Student: The target is a putative nickel-responsive regulator from bacteria: MSVRRFGVSLDEELLEALDSYVSDNRFANRSQAIRHLIEKDLVEEKWKCDNIVAGAITLVFSHQKNDILKKSSEIQYKYREVILSSQGFYLNEQNYLEIIAVKGPSHKLTEVSEELISIKGIQHGKLVMSKAQ

The starting minibinder is: SSAEEYLRFAVSFLKPELSAFGLDNPDAEDNVVKAFIVALAQSKDIEVTFEQDGDTVTVTIKVVDEDDNEHTYILDFEFVDGKYYQVELDITH

Structure prediction before any mutation:
Amino acid sequence: MSVRRFGVSLDEELLEALDSYVSDNRFANRSQAIRHLIEKDLVEEKWKCDNIVAGAITLVFSHQKNDILKKSSEIQYKYREVILSSQGFYLNEQNYLEIIAVKGPSHKLTEVSEELISIKGIQHGKLVMSKAQ
Amino acid sequence: SSAEEYLRFAVSFLKPELSAFGLDNPDAEDNVVKAFIVALAQSKDIEVTFEQDGDTVTVTIKVVDEDDNEHTYILDFEFVDGKYYQVELDITH
Repeated sequence: MSVRRFGVSLDEELLEALDSYVSDNRFANRSQAIRHLIEKDLVEEKWKCDNIVAGAITLVFSHQKNDILKKSSEIQYKYREVILSSQGFYLNEQNYLEIIAVKGPSHKLTEVSEELISIKGIQHGKLVMSKAQ
Repeated sequence: SSAEEYLRFAVSFLKPELSAFGLDNPDAEDNVVKAFIVALAQSKDIEVTFEQDGDTVTVTIKVVDEDDNEHTYILDFEFVDGKYYQVELDITH
């Protein structure tokens, strides 16, 4: 078993480059600028992988917060080209499990998973993808 | 552009490890780079761990944000038909 570990800290040169990007494009803050960079550069570079995979996304959250389901539905609609189906289960009096079946390019499946798990109130989420090419 | 320079710099930290663990194919590299860049947006302090066990490589990215919340991204890759493909993404906030 091989293990490599390293840390990364933003140095002044990186921060200056990022702050110039924020100013040049009139973003409100670094977070907005970084989010835009991710969306623009990843989309514009085009996914170099063309593998279509299938998988499932699981989300666990409190069903006492109804806006999580609404936000999940909105994100699923945004990515509807990769959504096959979704199903929900009450795990107990406090927690809800949503299982979302997906199929598409691997990078799109990770993208929708990251957006879903970023919904405030979701503490954990998992994407499993097929091993088939 | 400064966006391309930022991405190139981020990849330069990852490239030796991506190559060493066989993750320098497009399917694997882009997913690791994307997760790393997303983690950079959240914090200055990021820890990346590459771990190989047999035909599996796991990339773990840990970040602590400004509110001291820990975020963990775990990417699992399996070796199939001569290259690694991502089979799992696990995110904990």

Tutor: Nothing here comes from an assay; all structures and binding effects are a model's predictions.

Student: Binder Glu78 forms a salt bridge with target Lys131. Tighter or looser binding after E78D?

Tutor: Looser, by prediction, with no reliable placement on the target. Aspartate keeps the charge but is one carbon shorter, so it may reach the lysine poorly. The start remains the working design.

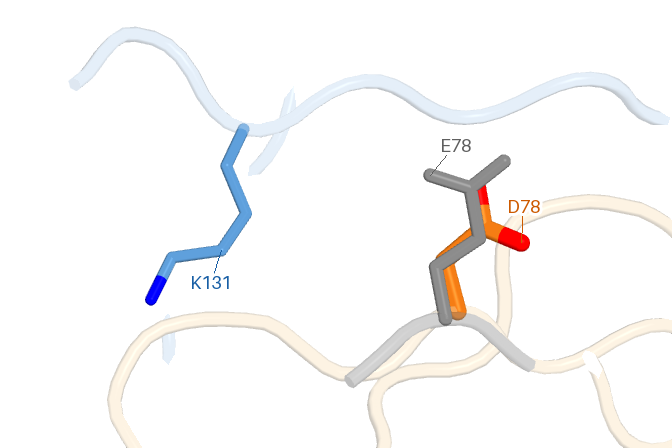
E78D beside target Lys131, with the old side chain gray, the new one orange and the target's residues blue. Dashes in these pictures mark polar contacts in a single prediction; the text follows the consensus of the predictions, so the two can differ.

Student: Binder Glu17 pairs with target Arg4 and touches Phe6; binder Glu88 pairs with target Lys126 and touches Val128. True or false: E17G with E88D would favor binding.

Tutor: False; they are predicted to disfavor it, and the complex becomes uncertain. Glycine removes a charge and may weaken the first helix, while aspartate has less reach. Either could be responsible.

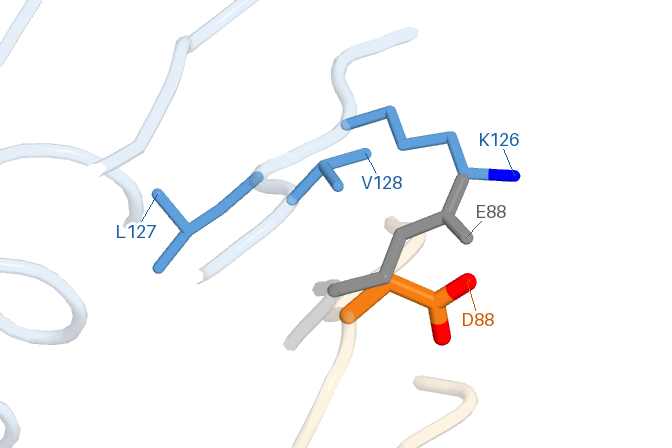
E88D with target Lys126, Leu127 and Val128.

Student: Binder Ile37 rests on target Ile38, and binder Ile91 on target Glu114 and Ile117. True or false: I37A with I91L would boost affinity.

Tutor: False; predicted affinity goes down, and no dependable arrangement emerges. Alanine offers less nonpolar surface and leucine branches differently, so packing may suffer at either site.

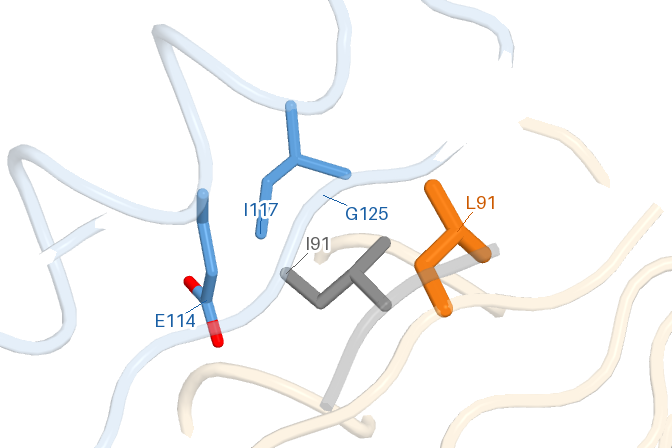
I91L with target Glu114, Ile117 and Gly125.

Student: Binder Ile91, in the fourth strand, also makes a backbone hydrogen bond to target Gly125. Predict the outcome of I91W on complex formation.

Tutor: Complex formation is predicted to be disfavored. The new contacts are uncertain, but tryptophan may be too bulky to fit where the strands pair.

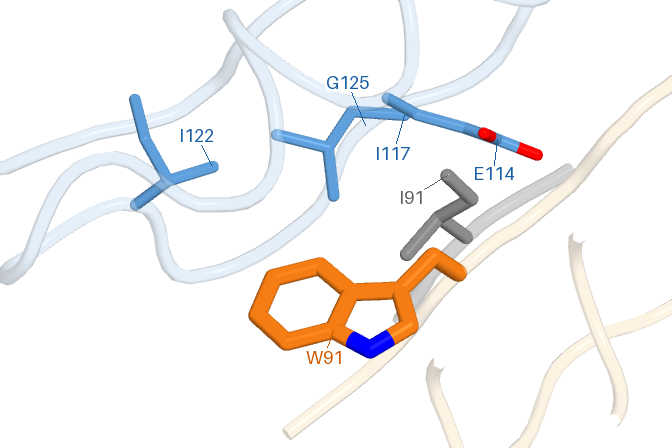
I91W with target Glu114, Ile117, Ile122 and Gly125.

Student: Binder Val38, in the second helix, only grazes target Glu114. What does V38N do to the interaction?

Tutor: It tightens the modelled interaction. Asn38 hydrogen-bonds to that glutamate, and binder Asp90 gains a salt bridge with target Lys126. An amide probably suits the charged neighbor better than valine, whose side chain cannot donate a hydrogen bond. V38N enters the working design.

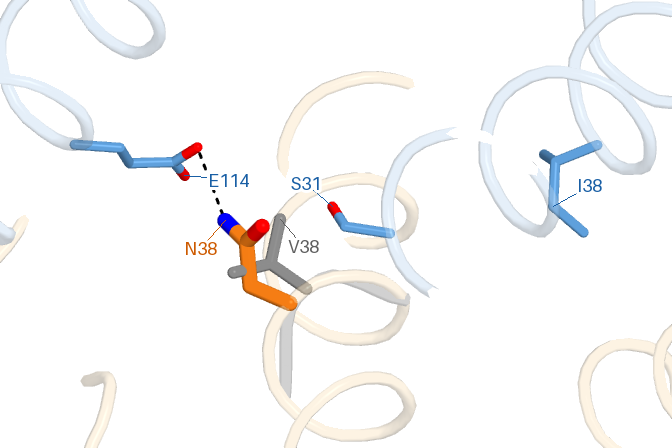
V38N with target Ser31, Ile38 and Glu114.

Student: Binder Lys83, in the fourth strand, has no lasting contact with the target. Tighter or looser after K83R?

Tutor: Neither, really, in the prediction. Arginine hydrogen-bonds to target Asn51, but binder Asp90 loses its salt bridge, so gains and losses may cancel. Lysine stays.

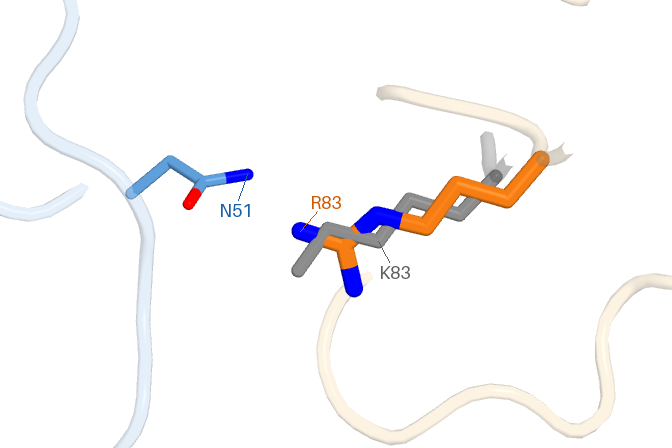
K83R beside target Asn51.

Student: Binder Phe50, in the first strand, lies against target Phe6 and pairs its backbone with target Arg4. True or false: F50L would favor binding over the working design.

Tutor: False; predicted binding is about the same. Leucine keeps both contacts, suggesting that an aromatic ring is dispensable here. The change is not carried forward.

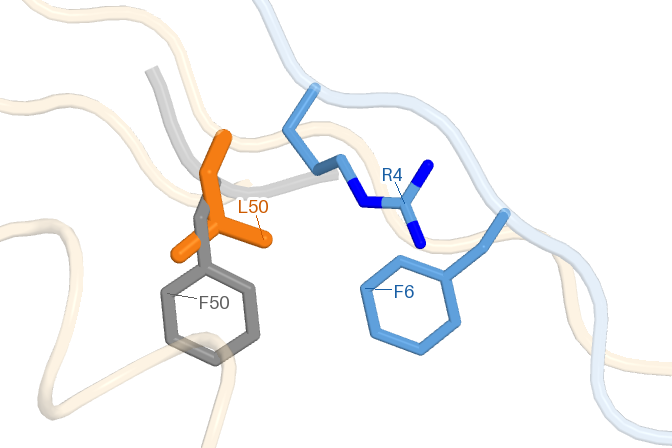
F50L with target Arg4 and Phe6.

Student: Binder Asn38 bonds to target Glu114; binder Tyr85 touches target Asn51 and hydrogen-bonds to Lys131. True or false: N38V with Y85H would boost affinity.

Tutor: False; computed affinity drops. Valine merely brushes target Ile34, and histidine hardly reaches target Asn51. Undoing the helpful asparagine probably explains some of the drop, leaving histidine's share unclear.

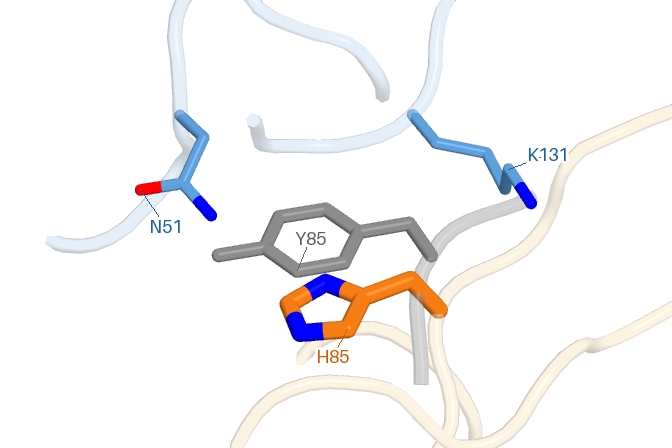
Y85H with target Asn51 and Lys131.

Student: Binder Arg8 skims target Asp41, and binder Asp30 lies against target Trp47. Predict the outcome of R8N with D30M on complex formation.

Tutor: It is predicted to be strongly favored. Asn8 hydrogen-bonds to target Lys46, while Met30, in the binder's second helix, nestles among target Val43, Glu44, Trp47, Cys49 and His107. A flexible nonpolar chain plausibly fills this patch better than a short acid, though neither change is tried alone. Both join the working design.

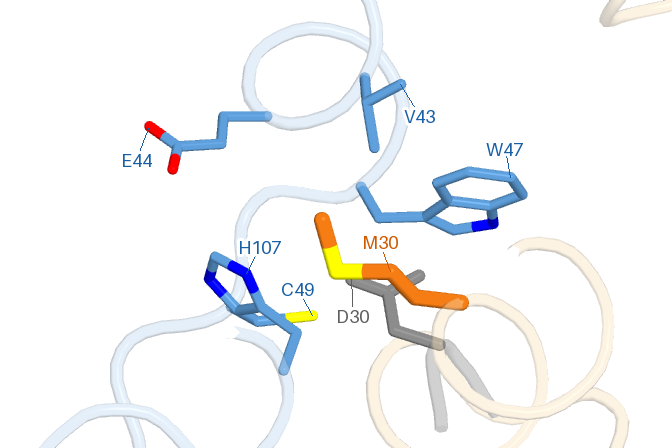
D30M with target Val43, Glu44, Trp47, Cys49 and His107.

Student: Binder Pro16 has no consistent target partner, and binder Glu29 hydrogen-bonds to target Trp47. Say what P16E with E29K does to the interaction.

Tutor: The pair tightens the predicted interaction. The binder shifts, its Lys29 forms a salt bridge with target Glu45, and its Tyr6 gains contacts with target Val8 and Ser9. Binder Glu16 still has no partner. The new charge pair may help, as may removing proline from a helix. Both changes are kept.

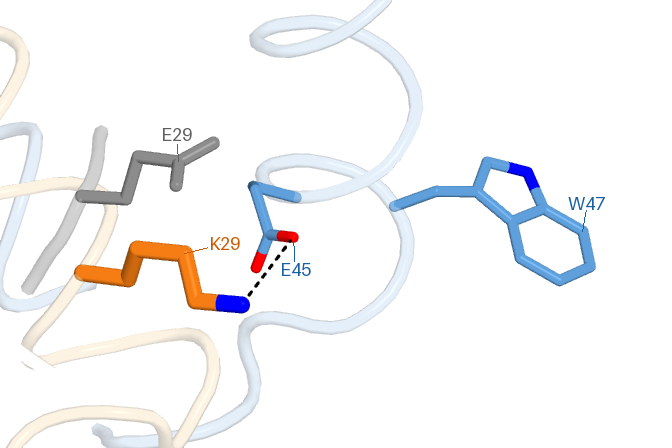
E29K with target Glu45 and Trp47.

Student: Binder Lys29 now pairs with target Glu45, and binder Leu89 sits against target Thr110 and Leu127. Tighter or looser after K29Y with L89F?

Tutor: Much looser, the model predicts. Tyrosine rests on target Trp47, giving up the salt bridge. Phenylalanine keeps leucine's contacts and adds target Ser113, but neighboring binder Asp90 loses its bridge to target Lys126. Lost charge pairing and crowding could both contribute.

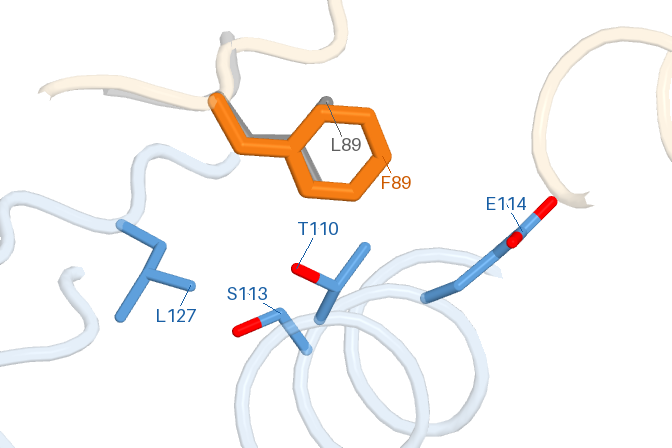
L89F with target Thr110, Ser113, Glu114 and Leu127.

Student: Binder Pro26 touches target Lys48 and Cys49; binder Asp27 hydrogen-bonds to the backbone of target Asp50 and Asn51. True or false: P26A with D27E would favor binding.

Tutor: False; they are expected to disfavor it. Alanine touches target Glu45 and Lys48, while glutamate touches target Cys49 without those hydrogen bonds. Aspartate's length may suit this target loop, although losing proline could also matter.

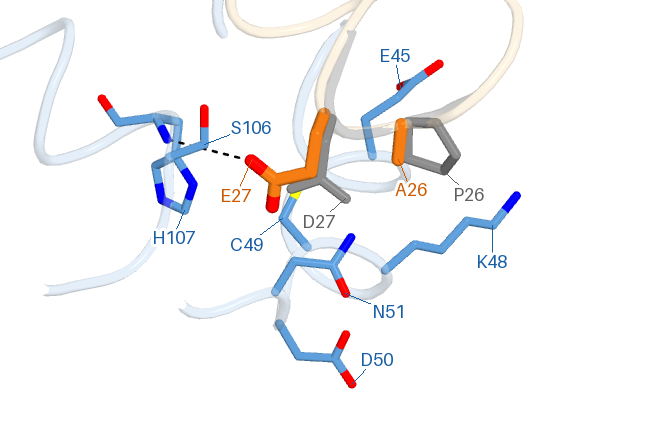
P26A and D27E with target Glu45, Lys48, Cys49, Asp50 and Asn51.

Student: Binder Val33 lightly touches target Ile38 and Leu42, and binder Leu89 meets target Thr110 and Leu127. True or false: V33A with L89F would boost affinity.

Tutor: False; predicted affinity falls sharply. Yet alanine contacts target Leu42, and phenylalanine adds target Ser113 and Glu114, so the local contacts don't explain it. Both trials containing L89F fare much worse, which casts suspicion on the ring without isolating it.

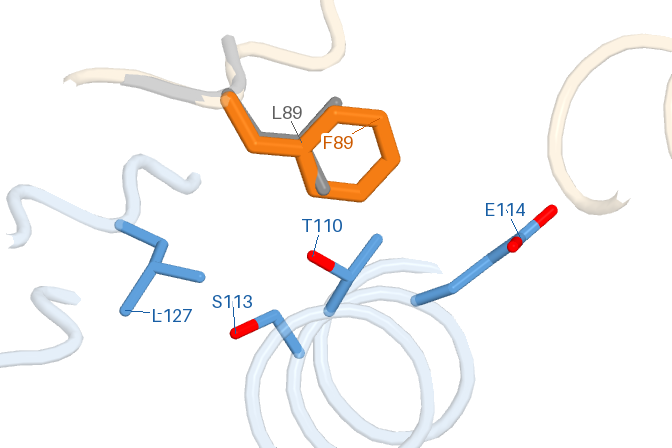
L89F amid target Thr110, Ser113, Glu114 and Leu127.

Student: Binder Lys15 forms a salt bridge with target Asp41, and binder Ile46 pairs its backbone with target Val8. Predict the outcome of K15H with I46M on complex formation.

Tutor: It is predicted to be strongly disfavored, with no trustworthy bound structure. Histidine is shorter and mostly uncharged, so it probably forfeits the bridge; methionine may also support a strand less well than isoleucine.

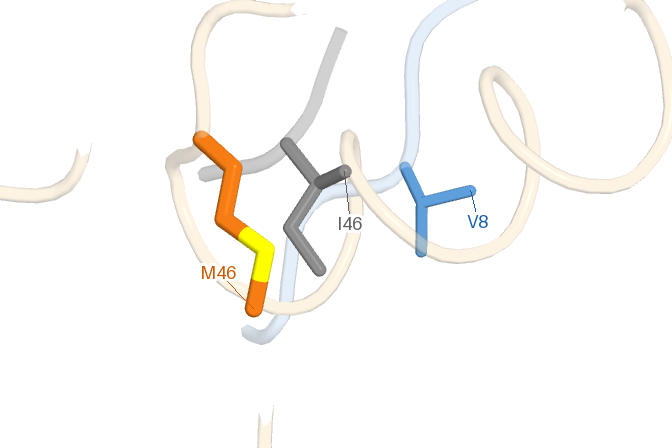
I46M near target Val8, with the variant laid onto the earlier design's pose.

Student: Binder Phe13 leans on target Phe6, and binder Lys15 pairs with target Asp41. What does F13I with K15D do to the interaction?

Tutor: The pair loosens the modelled interaction. Isoleucine still meets target Phe6, but aspartate only grazes target Trp47, and the bridges to target Asp41 and Glu45 both disappear. An acid probably suits this acidic target helix poorly, though F13I may contribute.

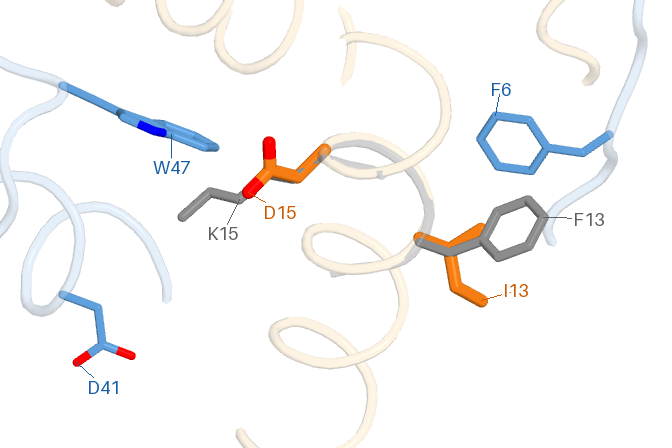
F13I and K15D with target Phe6, Asp41 and Trp47.

Student: Binder Val33 skims target Ile38 and Leu42, while binder Ile91 rests on target Glu114 and Ile117. Tighter or looser after V33I with I91F?

Tutor: Far looser, by prediction. Binder Ile33 scarcely meets target Leu42. Phenylalanine keeps target Ile117 and the backbone bond but loses Glu114, and nearby contacts with target His124, Lys126 and Val128 are lost too. Every trial replacing binder Ile91 fares worse, suggesting that its shape matters, although only tryptophan is tried alone.

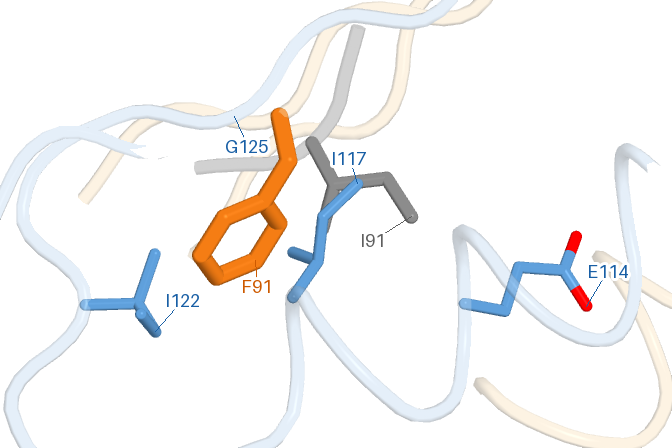
I91F with target Glu114, Ile117, Ile122 and Gly125.

Student: Binder Asn31 hydrogen-bonds to target Ser106 and touches His107. True or false: N31E would favor binding.

Tutor: False; it is predicted to disfavor binding greatly. Glutamate bonds to target Thr110 instead and sits close to target Glu114, while binder Pro26 and Asp27 lose contacts. Repulsion between the acids may unsettle this end of the binder's second helix.

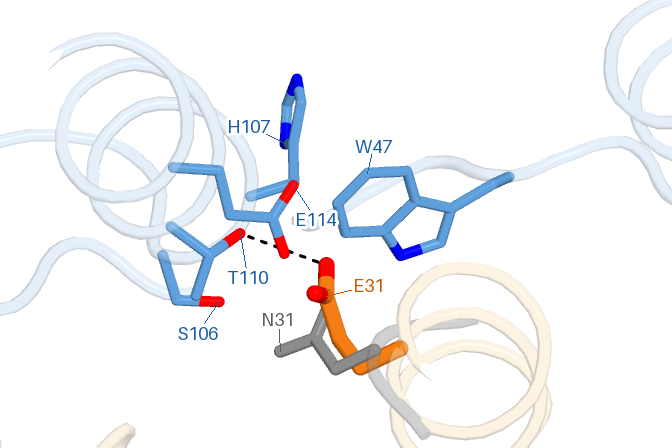
N31E with target Ser106, His107, Thr110 and Glu114.

Student: Binder Leu7, in the first helix, presses against target Ile34 and Leu37. True or false: L7M would boost affinity.

Tutor: False; computed affinity drops steeply, and the binder's position becomes uncertain. Both residues are nonpolar, so leucine's branched shape may be what fits, but there are no dependable contacts to confirm that.

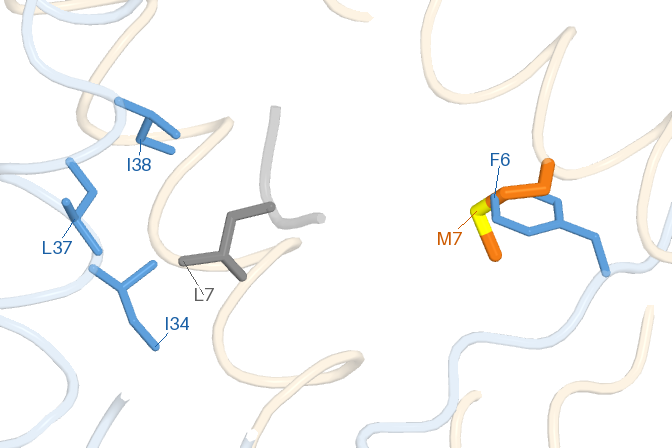
L7M near target Phe6, Ile34, Leu37 and Ile38, with the variant laid onto the earlier design's pose.

Student: Binder Lys15 bridges to target Asp41, and binder Gln52 pairs its backbone with target Ser2. Predict the outcome of K15R with Q52E on complex formation.

Tutor: It is predicted to be heavily disfavored, with no convincing placement. Arginine keeps the charge and glutamate could keep the backbone bond, so the cause is unclear. Either arginine's bulk or the added acid might interfere.

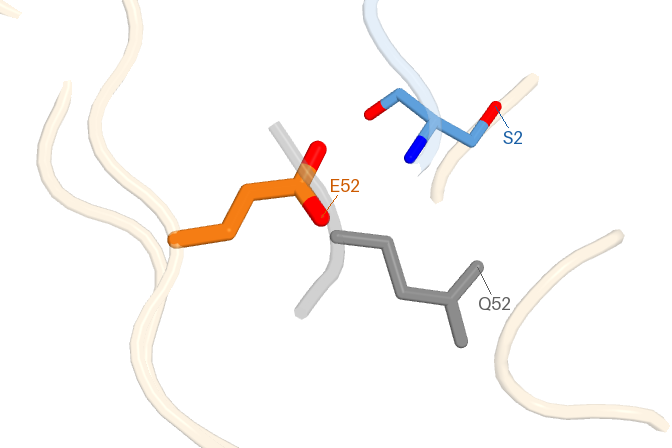
Q52E near target Ser2, with the variant laid onto the earlier design's pose.

Student: Which design comes out best overall?

Tutor: The one carrying R8N, P16E, E29K, D30M and V38N, predicted to bind far better than the start, with a confidently modelled interface: SSAEEYLNFAVSFLKEELSAFGLDNPDAKMNVVKAFINALAQSKDIEVTFEQDGDTVTVTIKVVDEDDNEHTYILDFEFVDGKYYQVELDITH

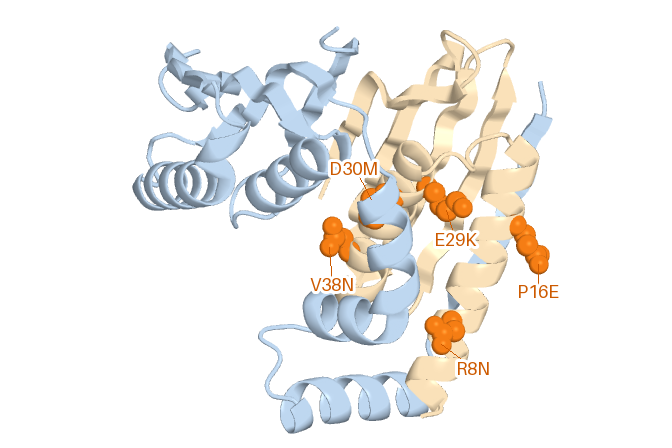
The final complex, with the target pale blue, the binder pale orange and side chains that differ from the start as orange spheres.

Student: What does this target want from a binder?

Tutor: The predictions favor backbone pairing along two target strands: binder residues 46 to 52 with target Ser2 to Val8, and binder residues 87 to 93 with target Gln123 to Met129. On the binder's strands they favor isoleucine at 91 and probably leucine at 89, while 50 accepts phenylalanine or leucine.

On the binder's helices, they favor nonpolar Leu7, Met30 and Ile37 against the target's helices. Around those, the favored polar groups match their partners: binder Asn38 with target Glu114, binder Asn31 with target Ser106, binder Asp27 with the target's loop backbone, and binder Lys15 and Lys29 with target Asp41 and Glu45. Binder Glu17 and Glu88 likewise meet target Arg4 and Lys126. Many of these preferences rest on paired changes and are tentative.

The predictions argue against aromatic rings at binder positions 89 and 91, and against acids at 15 and 31, near the target's own acids. They also caution against assuming that similar residues are interchangeable: E78D and L7M each preserve the chemistry, yet weaken predicted binding.